# Fitting a nanobody to an acidic SAM domain surface

Covering an acidic surface poses a chemical problem: carboxylates are comfortable in water, and a binder that displaces that water has to compensate. Our target, a SAM domain-containing protein from Emiliania huxleyi, presents a largely helical site where aspartates lie among tyrosines and small residues. The binder is a nanobody. All structures and binding effects here are computed predictions, not experimental measurements.

Target sequence: MSGDSTAAATPLSAVVHFLVDRCEINEEDAAQYAAALCTDGYDTLASLCDVEESDWDGYEIKKGHLKRIKLTTAKCRT

Starting nanobody: DVQLQESGGGLVQAGGSLRLSCAASGSTSSLSSGGWWRQAPGKEREFVARISKDGVIRLADSVKGRFTISIDSAENTLALQMNRLKPEDTAVYYCFARNSGIYWGQGTQVTVSS

Here is the predicted structure of the unmutated complex.
Amino acid sequence: MSGDSTAAATPLSAVVHFLVDRCEINEEDAAQYAAALCTDGYDTLASLCDVEESDWDGYEIKKGHLKRIKLTTAKCRT
Amino acid sequence: DVQLQESGGGLVQAGGSLRLSCAASGSTSSLSSGGWWRQAPGKEREFVARISKDGVIRLADSVKGRFTISIDSAENTLALQMNRLKPEDTAVYYCFARNSGIYWGQGTQVTVSS
């Protein structure tokens, strides 16, 4: 029960929406992933493009979800 | 299992510098990753800086070129060097560390007078 702490890094909604809408990840997992990413300053779509390949492994993202995230963020450069 | 103790906050004139430190304790834990957030009066918390376990540094745009983050594994401390401080940098600064979860410090006040 730490519900009020869910907004600790707040701009979760943009990252959650990206994970749900673009990566087709369910809302519960997307919220967990977004919170972890946001704590490290990955709190906007632009910032998600900056995540290093080695950093992704530290967020405990399910394999299938991570594949979708990586495919989607691979387009950030073009 | 990790306890964080912040220090170095205080009052400084605009244009000045401060160095914040965050000491980690916990006999089996050493700092490899962590960062800083801040909260100004009446505002939401915002990200300031992070250094990853691989040494990758991320800084908020508002502090790029002015703030530097480092980690000293031998001293088990995380540091934030704040230069060219502005009144809008006034906030409580919180350190965090990622190690089997996320741990937060209690916060240290930084006040920048004009």
């Amino acid at each position: 029960m730490s519900g009020d702490s869910t907004a600790a890094a707040t701009p979760l909604s943009a990252v959650v929406h990206f994970l749900v809408d673009r990566c087709e990840i369910n809302e519960e997992d997307a919220a967990q992933y977004a919170a972890a990413l946001c704590t490290d300053g990955y709190d906007t779509l632009a910032s998600l493009c900056d995540v290093e390949e080695s950093d992704w492994d530290g967020y405990e993202i399910k394999k299938g979800h991570l594949k979708r995230i990586k495919l989607t963020t691979a387009k950030c450069r073009t | 299992d990790v306890q964080l103790q912040e220090s170095g906050g205080g009052l400084v004139q605009a244009g000045g510098s401060l160095r914040l430190s965050c000491a980690a304790s916990g006999s089996t834990s050493s700092l490899s990753s962590g960062g800083w957030w801040r909260q100004a009066p009446g505002k939401e918390r915002e990200f300031v800086a992070r250094i990853s376990k691989d040494g990758v540094i991320r800084l908020a745009d508002s502090v790029k070129g002015r703030f530097t983050i480092s980690i000293d594994s031998a001293e088990n401390t995380l540091a934030l060097q704040m230069n060219r401080l502005k009144p809008e940098d006034t906030a409580v600064y919180y350190c965090f560390a990622r190690n089997s979860g996320i741990y937060w410090g209690q916060g240290t006040q930084v006040t920048v007078s004009s």

Numbering is sequential along each chain, with no antibody scheme. Each mutant is built from and compared with the reference, the best design so far.

## The Thr39 patch and CDR1

Q: Does Val56→Ala/Phe96→Leu cost us anything in predicted binding?

A: Yes, predicted binding drops. In the reference, the binder's Val56 in CDR2 rests against target Glu52, and its Phe96 in CDR3 against target Thr39. Smaller side chains may leave these surfaces less well covered, though the mutant has no reliable pose to check. We keep the starting design.

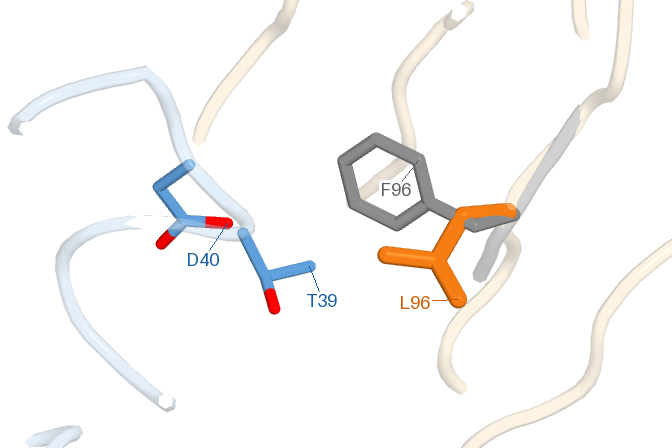
Phe96→Leu near target Thr39 and Asp40, with the mutant overlaid on the reference pose (old side chain gray, new one orange, target residues blue). Only one of the repeated predictions is pictured each time, with dashes for its possible hydrogen bonds; only those that persist from model to model count as bonds in the text.

Q: Would Ser32→Lys/Gly34→Met be a step backward?

A: No, it is a large predicted step forward. Neither CDR1 position had a persistent contact before. Now Lys32 lies against target Gly58, while Met34 still has none. The binder's Ser33 gains a hydrogen bond to target Asp40, and its Arg98 gains one to the Gly58 backbone. In exchange, binder Trp37 leaves target Cys38 and binder Arg50 leaves target Tyr42. Positive charge plausibly suits this acidic surface, and methionine may reshape the loop, but their effects cannot be separated. This becomes the reference.

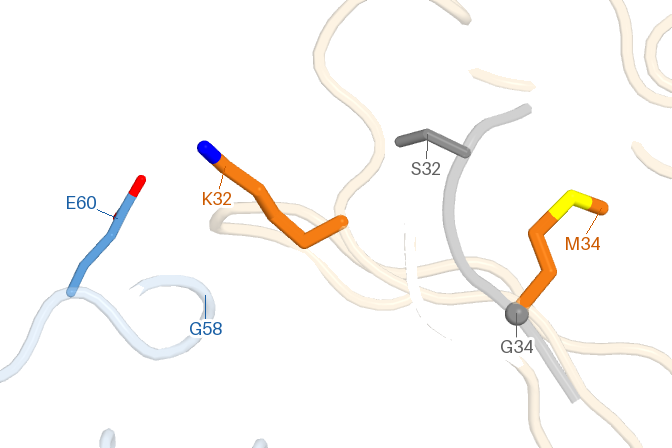
Ser32→Lys/Gly34→Met near target Gly58 and Glu60, with the old binder overlaid on the new pose.

## CDR3 and target Asp40

Q: Does Asp54→Val/Val56→Ile/Arg98→Pro/Ile102→Thr improve predicted binding over the reference?

A: No, predicted binding declines sharply, and no dependable pose emerges. In the reference, binder Arg98 forms a salt bridge with target Asp40, bonds to the Gly58 backbone and lies against Ala36 and Tyr59. Proline has neither the charge nor the reach for this. Threonine also offers less nonpolar surface where binder Ile102 covers target Ala35 and Thr39, and the CDR2 substitutions may contribute too.

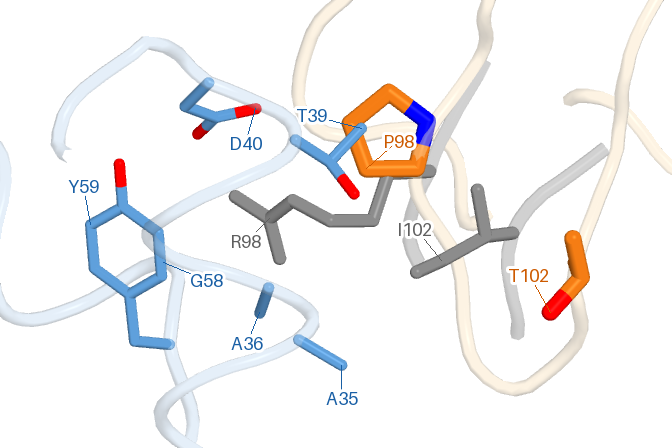
Arg98→Pro/Ile102→Thr overlaid on the reference pose, with target Ala35, Ala36, Thr39, Asp40, Gly58 and Tyr59.

Q: Would ordering Val56→Asn/Arg98→Leu be expected to give me a better binder?

A: No, a much worse one is predicted, with its placement uncertain. Leucine keeps some of Arg98's hydrocarbon bulk but cannot pair with target Asp40. That is a likely cost, although the binder also loses Val56, which sits against target Asp55 in this reference.

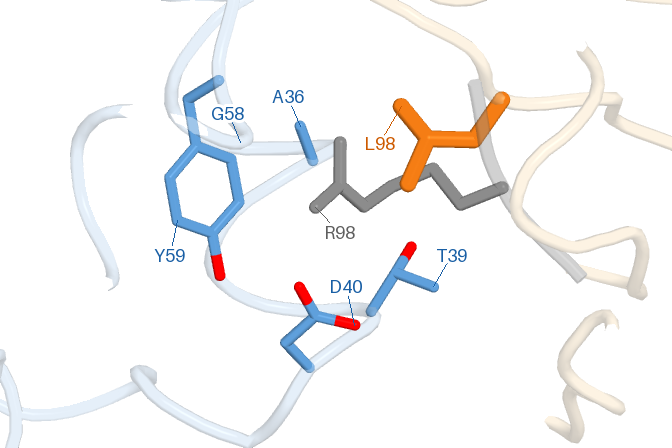
Arg98→Leu beside target Ala36, Thr39, Asp40, Gly58 and Tyr59.

## The Gly41–Tyr42 loop and its neighbors

Q: Is Ser33→Tyr/Arg58→Tyr/Arg98→Lys/Ile102→Arg predicted to be a stronger binder?

A: No, it is predicted to be far weaker and has no convincing pose. The binder's Arg58 in CDR2 lies along target Gly41 and Tyr42, bonds to the Gly41 backbone and pairs with Asp50. Tyrosine cannot supply that salt bridge. Lys98 retains its charge, but bulky replacements for Ser33 and Ile102 may crowd target Asp40 and Thr39.

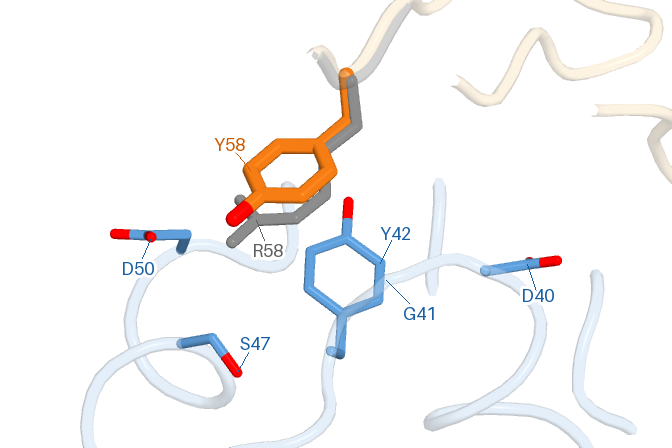
Arg58→Tyr overlaid on the reference pose, with target Asp40, Gly41, Tyr42, Ser47 and Asp50.

Q: Does Arg50→Pro/Phe96→Glu weaken the modelled interaction?

A: Yes, severely, and the modelled pose becomes unreliable. Binder Arg50 in CDR2 forms salt bridges with target Asp40 and Asp55 and a hydrogen bond with Tyr59, all beyond proline's side chain. Glutamate meanwhile replaces the ring on target Thr39 with a negative charge, probably unwelcome so near Asp40.

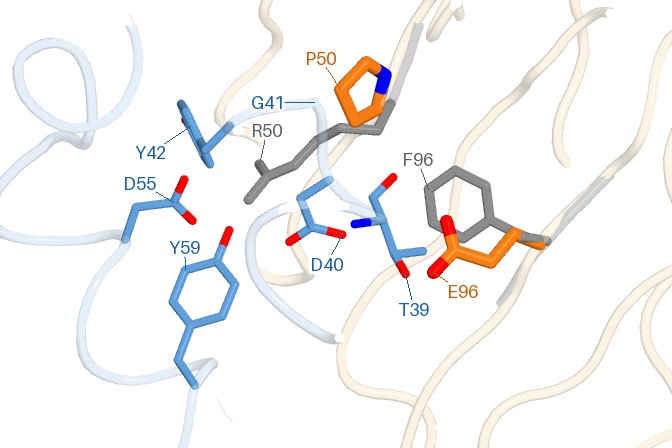
Arg50→Pro/Phe96→Glu overlaid on the reference pose, with target Thr39, Asp40, Gly41, Tyr42, Asp55 and Tyr59.

Q: Do we give up any predicted binding with Ser33→Ala/Asp54→Phe/Arg58→Ile/Arg98→His?

A: Yes, a great deal of predicted binding goes, along with any clear pose. Binder Asp54 only grazed target Ser54, but the other positions did more. Alanine lacks the hydroxyl that meets target Asp40, isoleucine cannot pair with target Asp50, and histidine is shorter than arginine and mostly neutral. These losses may add up.

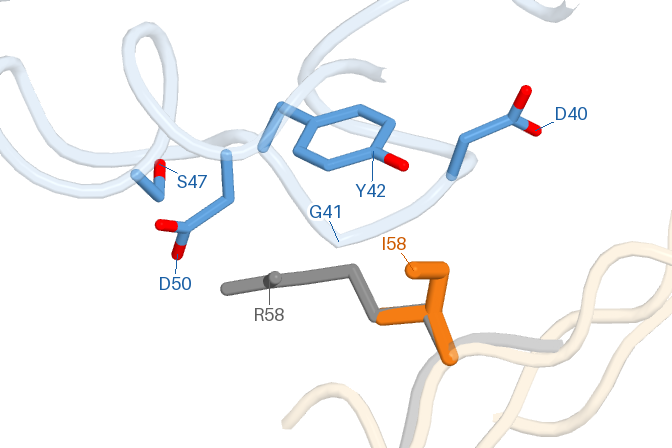
Arg58→Ile overlaid on the reference pose, with target Asp40, Gly41, Tyr42, Ser47 and Asp50.

Q: Would Ser33→Ala/Arg58→Lys set this binder back?

A: Yes, predicted binding worsens greatly, with no settled pose. Preserving the charge is not enough here. Lysine lacks arginine's flat, branched guanidinium group, which may be what engages target Gly41 and Asp50 together. Losing binder Ser33's bond to Asp40 is an equally available explanation.

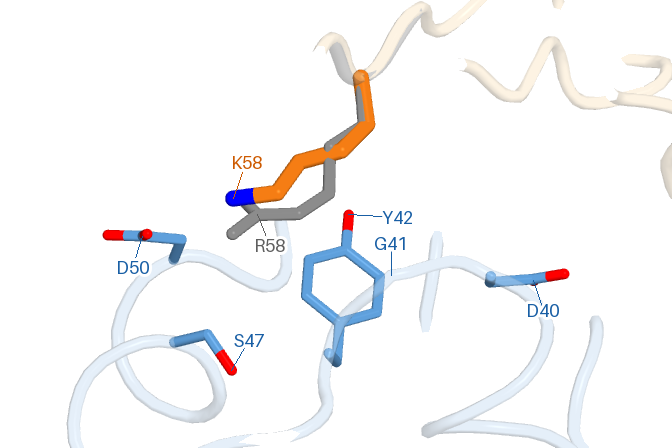
Arg58→Lys overlaid on the reference pose, with target Asp40, Gly41, Tyr42, Ser47 and Asp50.

Q: Compared with the reference, does Ser52→His/Phe96→Ser have improved predicted binding?

A: No, predicted binding falls steeply and the pose is unresolved. Binder Ser52 in CDR2 only brushes target Asp55, though histidine could crowd it. Serine at 96 leaves little to cover target Thr39. Together with the leucine and glutamate mutants, this suggests that a large ring suits the position.

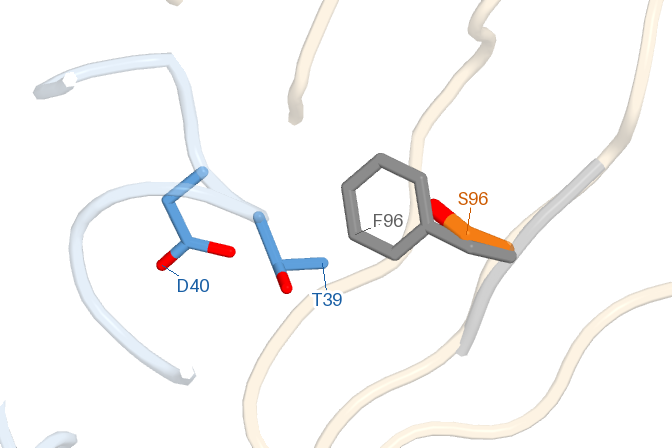
Phe96→Ser overlaid on the reference pose, with target Thr39 and Asp40.

## The target surface from Asp50 to Tyr59

Q: Should I expect a better binder if I order Arg50→Thr/Asp54→Asn?

A: No, the prediction is a worse binder. Thr50 still touches target Asp40, but arginine's salt bridges and its bond to Tyr59 are gone. Binder Asn54 gains a hydrogen bond to the target's Ser54 backbone, apparently too little to compensate.

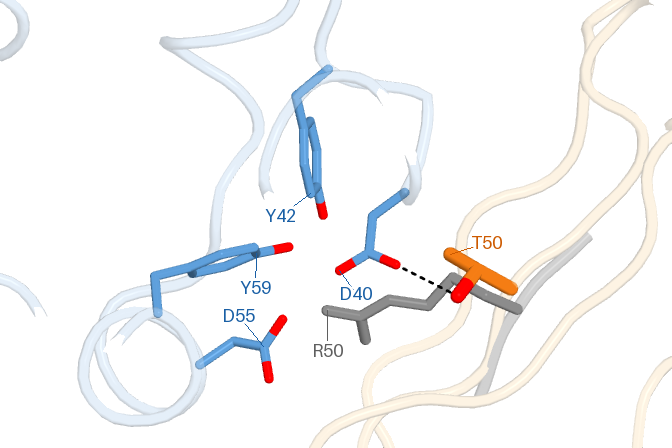
Arg50→Thr beside target Asp40, Tyr42, Asp55 and Tyr59.

Q: Is Lys32→Val/Asp54→Lys/Arg58→Phe/Ile102→Met a stronger binder in the predictions?

A: No, it is predicted to be much weaker, without a trustworthy pose. Phenylalanine might lie against target Tyr42, but it cannot replace Arg58's bonds to Gly41 and Asp50. Valine shortens the side chain that reaches target Gly58. Any individual effect of binder Lys54 or Met102 is hidden among these changes.

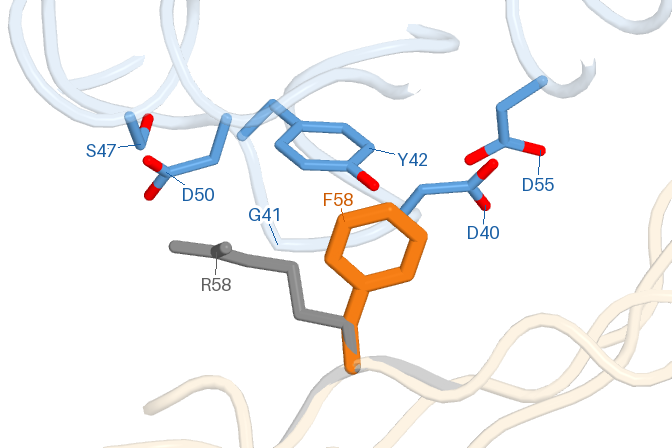
Arg58→Phe overlaid on the reference pose, with target Asp40, Gly41, Tyr42, Ser47, Asp50 and Asp55.

Q: Is Lys32→Pro/Phe96→Ser expected to loosen the interaction?

A: Yes, the predicted interaction weakens drastically, leaving no firm pose. The binder gives up the lysine on target Gly58 and the ring on target Thr39. Proline may also distort CDR1 right beside Ser33.

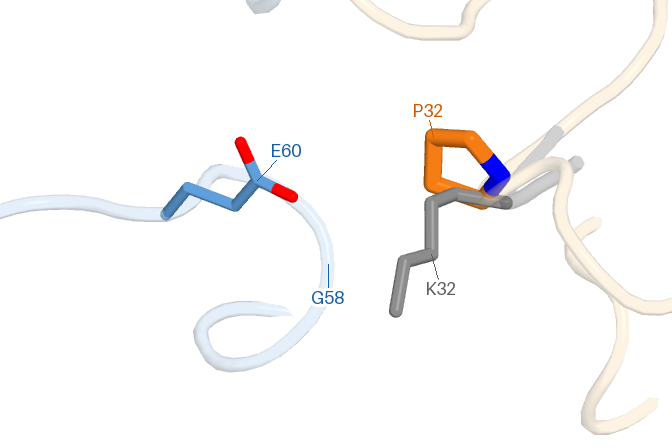
Lys32→Pro overlaid on the reference pose, with target Gly58 and Glu60.

Q: Does Lys32→Leu/Val56→Arg/Arg98→Leu/Ile102→Met come at a cost in predicted binding?

A: Yes, a heavy predicted cost, and the binder cannot be placed reliably. Arginine at 56 might suit target Asp55, but the leucines remove positive charge near target Gly58 and Asp40. Methionine also alters the shape facing target Ala35 and Thr39. As with the other Arg98 mutants, accompanying substitutions prevent a single attribution.

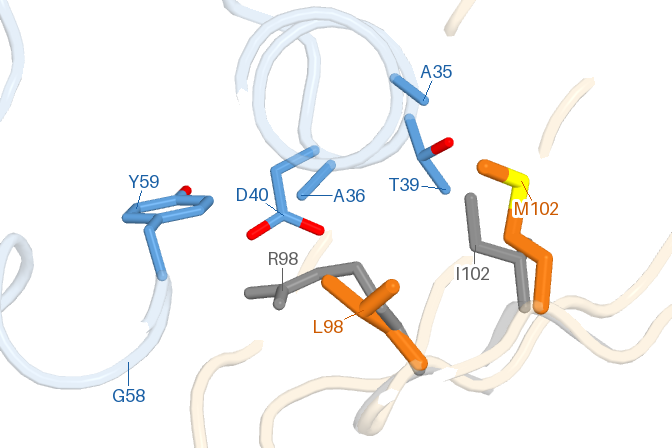
Arg98→Leu/Ile102→Met overlaid on the reference pose, with target Ala35, Ala36, Thr39, Asp40, Gly58 and Tyr59.

Q: Would Ser52→Thr/Lys53→Ser/Asp54→Lys/Val56→Ser be a step backward?

A: No, it is a predicted step forward. Where binder Asp54 only grazed the target, Lys54 bonds to the Ser54 backbone and forms a salt bridge with Asp57. Binder Ser56 hydrogen-bonds to target Asp55, which valine merely leaned on. Thr52 remains marginal, and position 53 still has no lasting contact. Binder Arg50 loses its Asp55 salt bridge but regains its bond to Tyr42.

Better partners for the aspartates are the likely explanation, though no substitution is isolated. Lys54 also appeared in a much poorer mutant, which lacked Arg58 and Lys32, so context seems to matter. This becomes the reference.

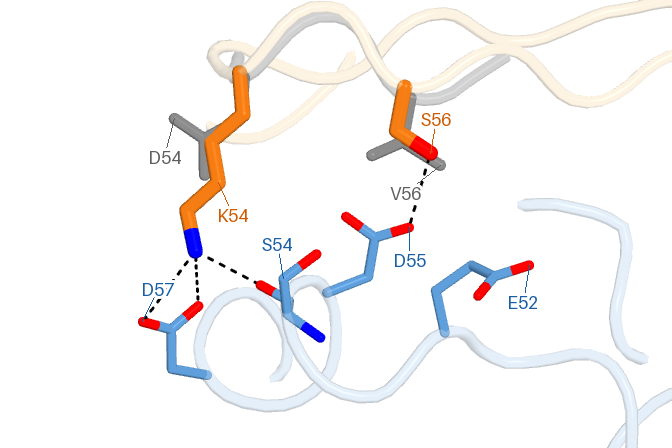
Asp54→Lys/Val56→Ser beside target Glu52, Ser54, Asp55 and Asp57.

## CDR1 and CDR2 around Asp40

Q: Does Ser33→Asn/Arg58→Val improve on the reference's predicted binding?

A: No, predicted binding is far poorer and the pose is in doubt. Valine is too short and nonpolar to reproduce Arg58's contacts with target Gly41, Tyr42 and Asp50. Asparagine can donate hydrogen bonds, but may not meet target Asp40 at serine's distance.

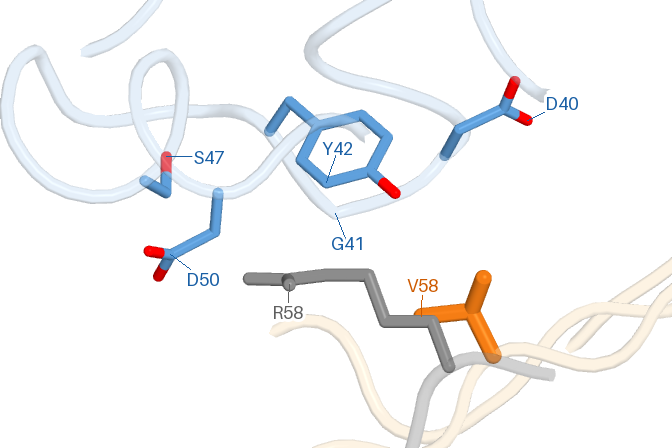
Arg58→Val beside target Asp40, Gly41, Tyr42, Ser47 and Asp50.

Q: Would ordering Ser33→Pro/Arg50→Thr get me a better predicted binder?

A: No, a far worse predicted binder, in a shifted pose. Pro33 loses the bond to target Asp40 and sits against Asp55. Thr50 touches Asp40 and bonds to its backbone, but lacks arginine's salt bridge and Tyr42 bond. Binder Lys32 picks up target Ser54, Asp55 and Asp57, while binder Phe47 leaves Asp40, Lys54 loses its backbone bond and Ser56 releases Asp55. The new contacts apparently cannot replace the old arrangement.

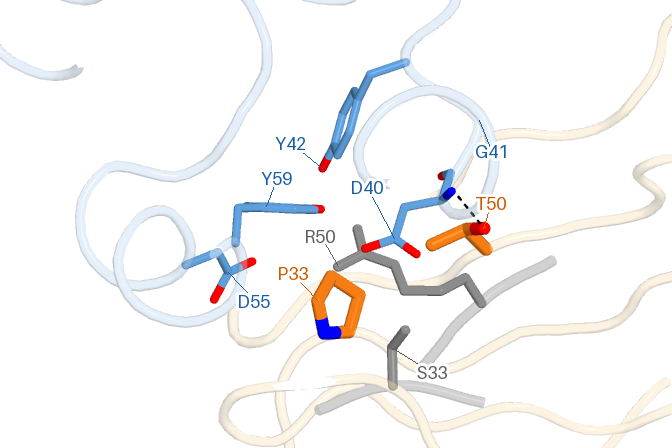
Ser33→Pro/Arg50→Thr beside target Asp40, Gly41, Tyr42, Asp55 and Tyr59.

## What this target wants

The best design carries Ser32→Lys/Gly34→Met/Ser52→Thr/Lys53→Ser/Asp54→Lys/Val56→Ser. It is predicted to bind far better than the start, with moderate confidence in the interface.

Final nanobody: DVQLQESGGGLVQAGGSLRLSCAASGSTSSLKSMGWWRQAPGKEREFVARITSKGSIRLADSVKGRFTISIDSAENTLALQMNRLKPEDTAVYYCFARNSGIYWGQGTQVTVSS

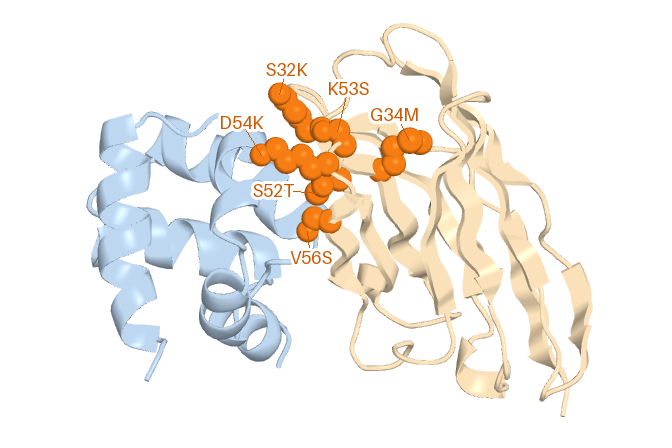
The final complex, with the target pale blue, the binder pale orange and side chains that differ from the start as orange spheres.

The predictions favor positive charges and hydrogen-bond donors facing the target's aspartates. Binder Arg50, Arg98 and the small hydroxyl of Ser33 converge on Asp40, while Arg58 spans the target's Gly41–Tyr42 loop and Asp50. At the edge, Lys54 pairs with target Asp57, Ser56 bonds to Asp55, and Lys32 covers Gly58.

Around target Thr39, the predictions favor large nonpolar side chains: the binder's Phe96, Ile102 and framework Trp37, with framework Phe47 covering neighboring Asp40 and Gly41.

They disfavor mutants that replace these arginines, even with lysine, shrink or charge position 96, or put proline at these contact positions. Every mutant changes several residues, so these preferences remain inferences about a side-chain network.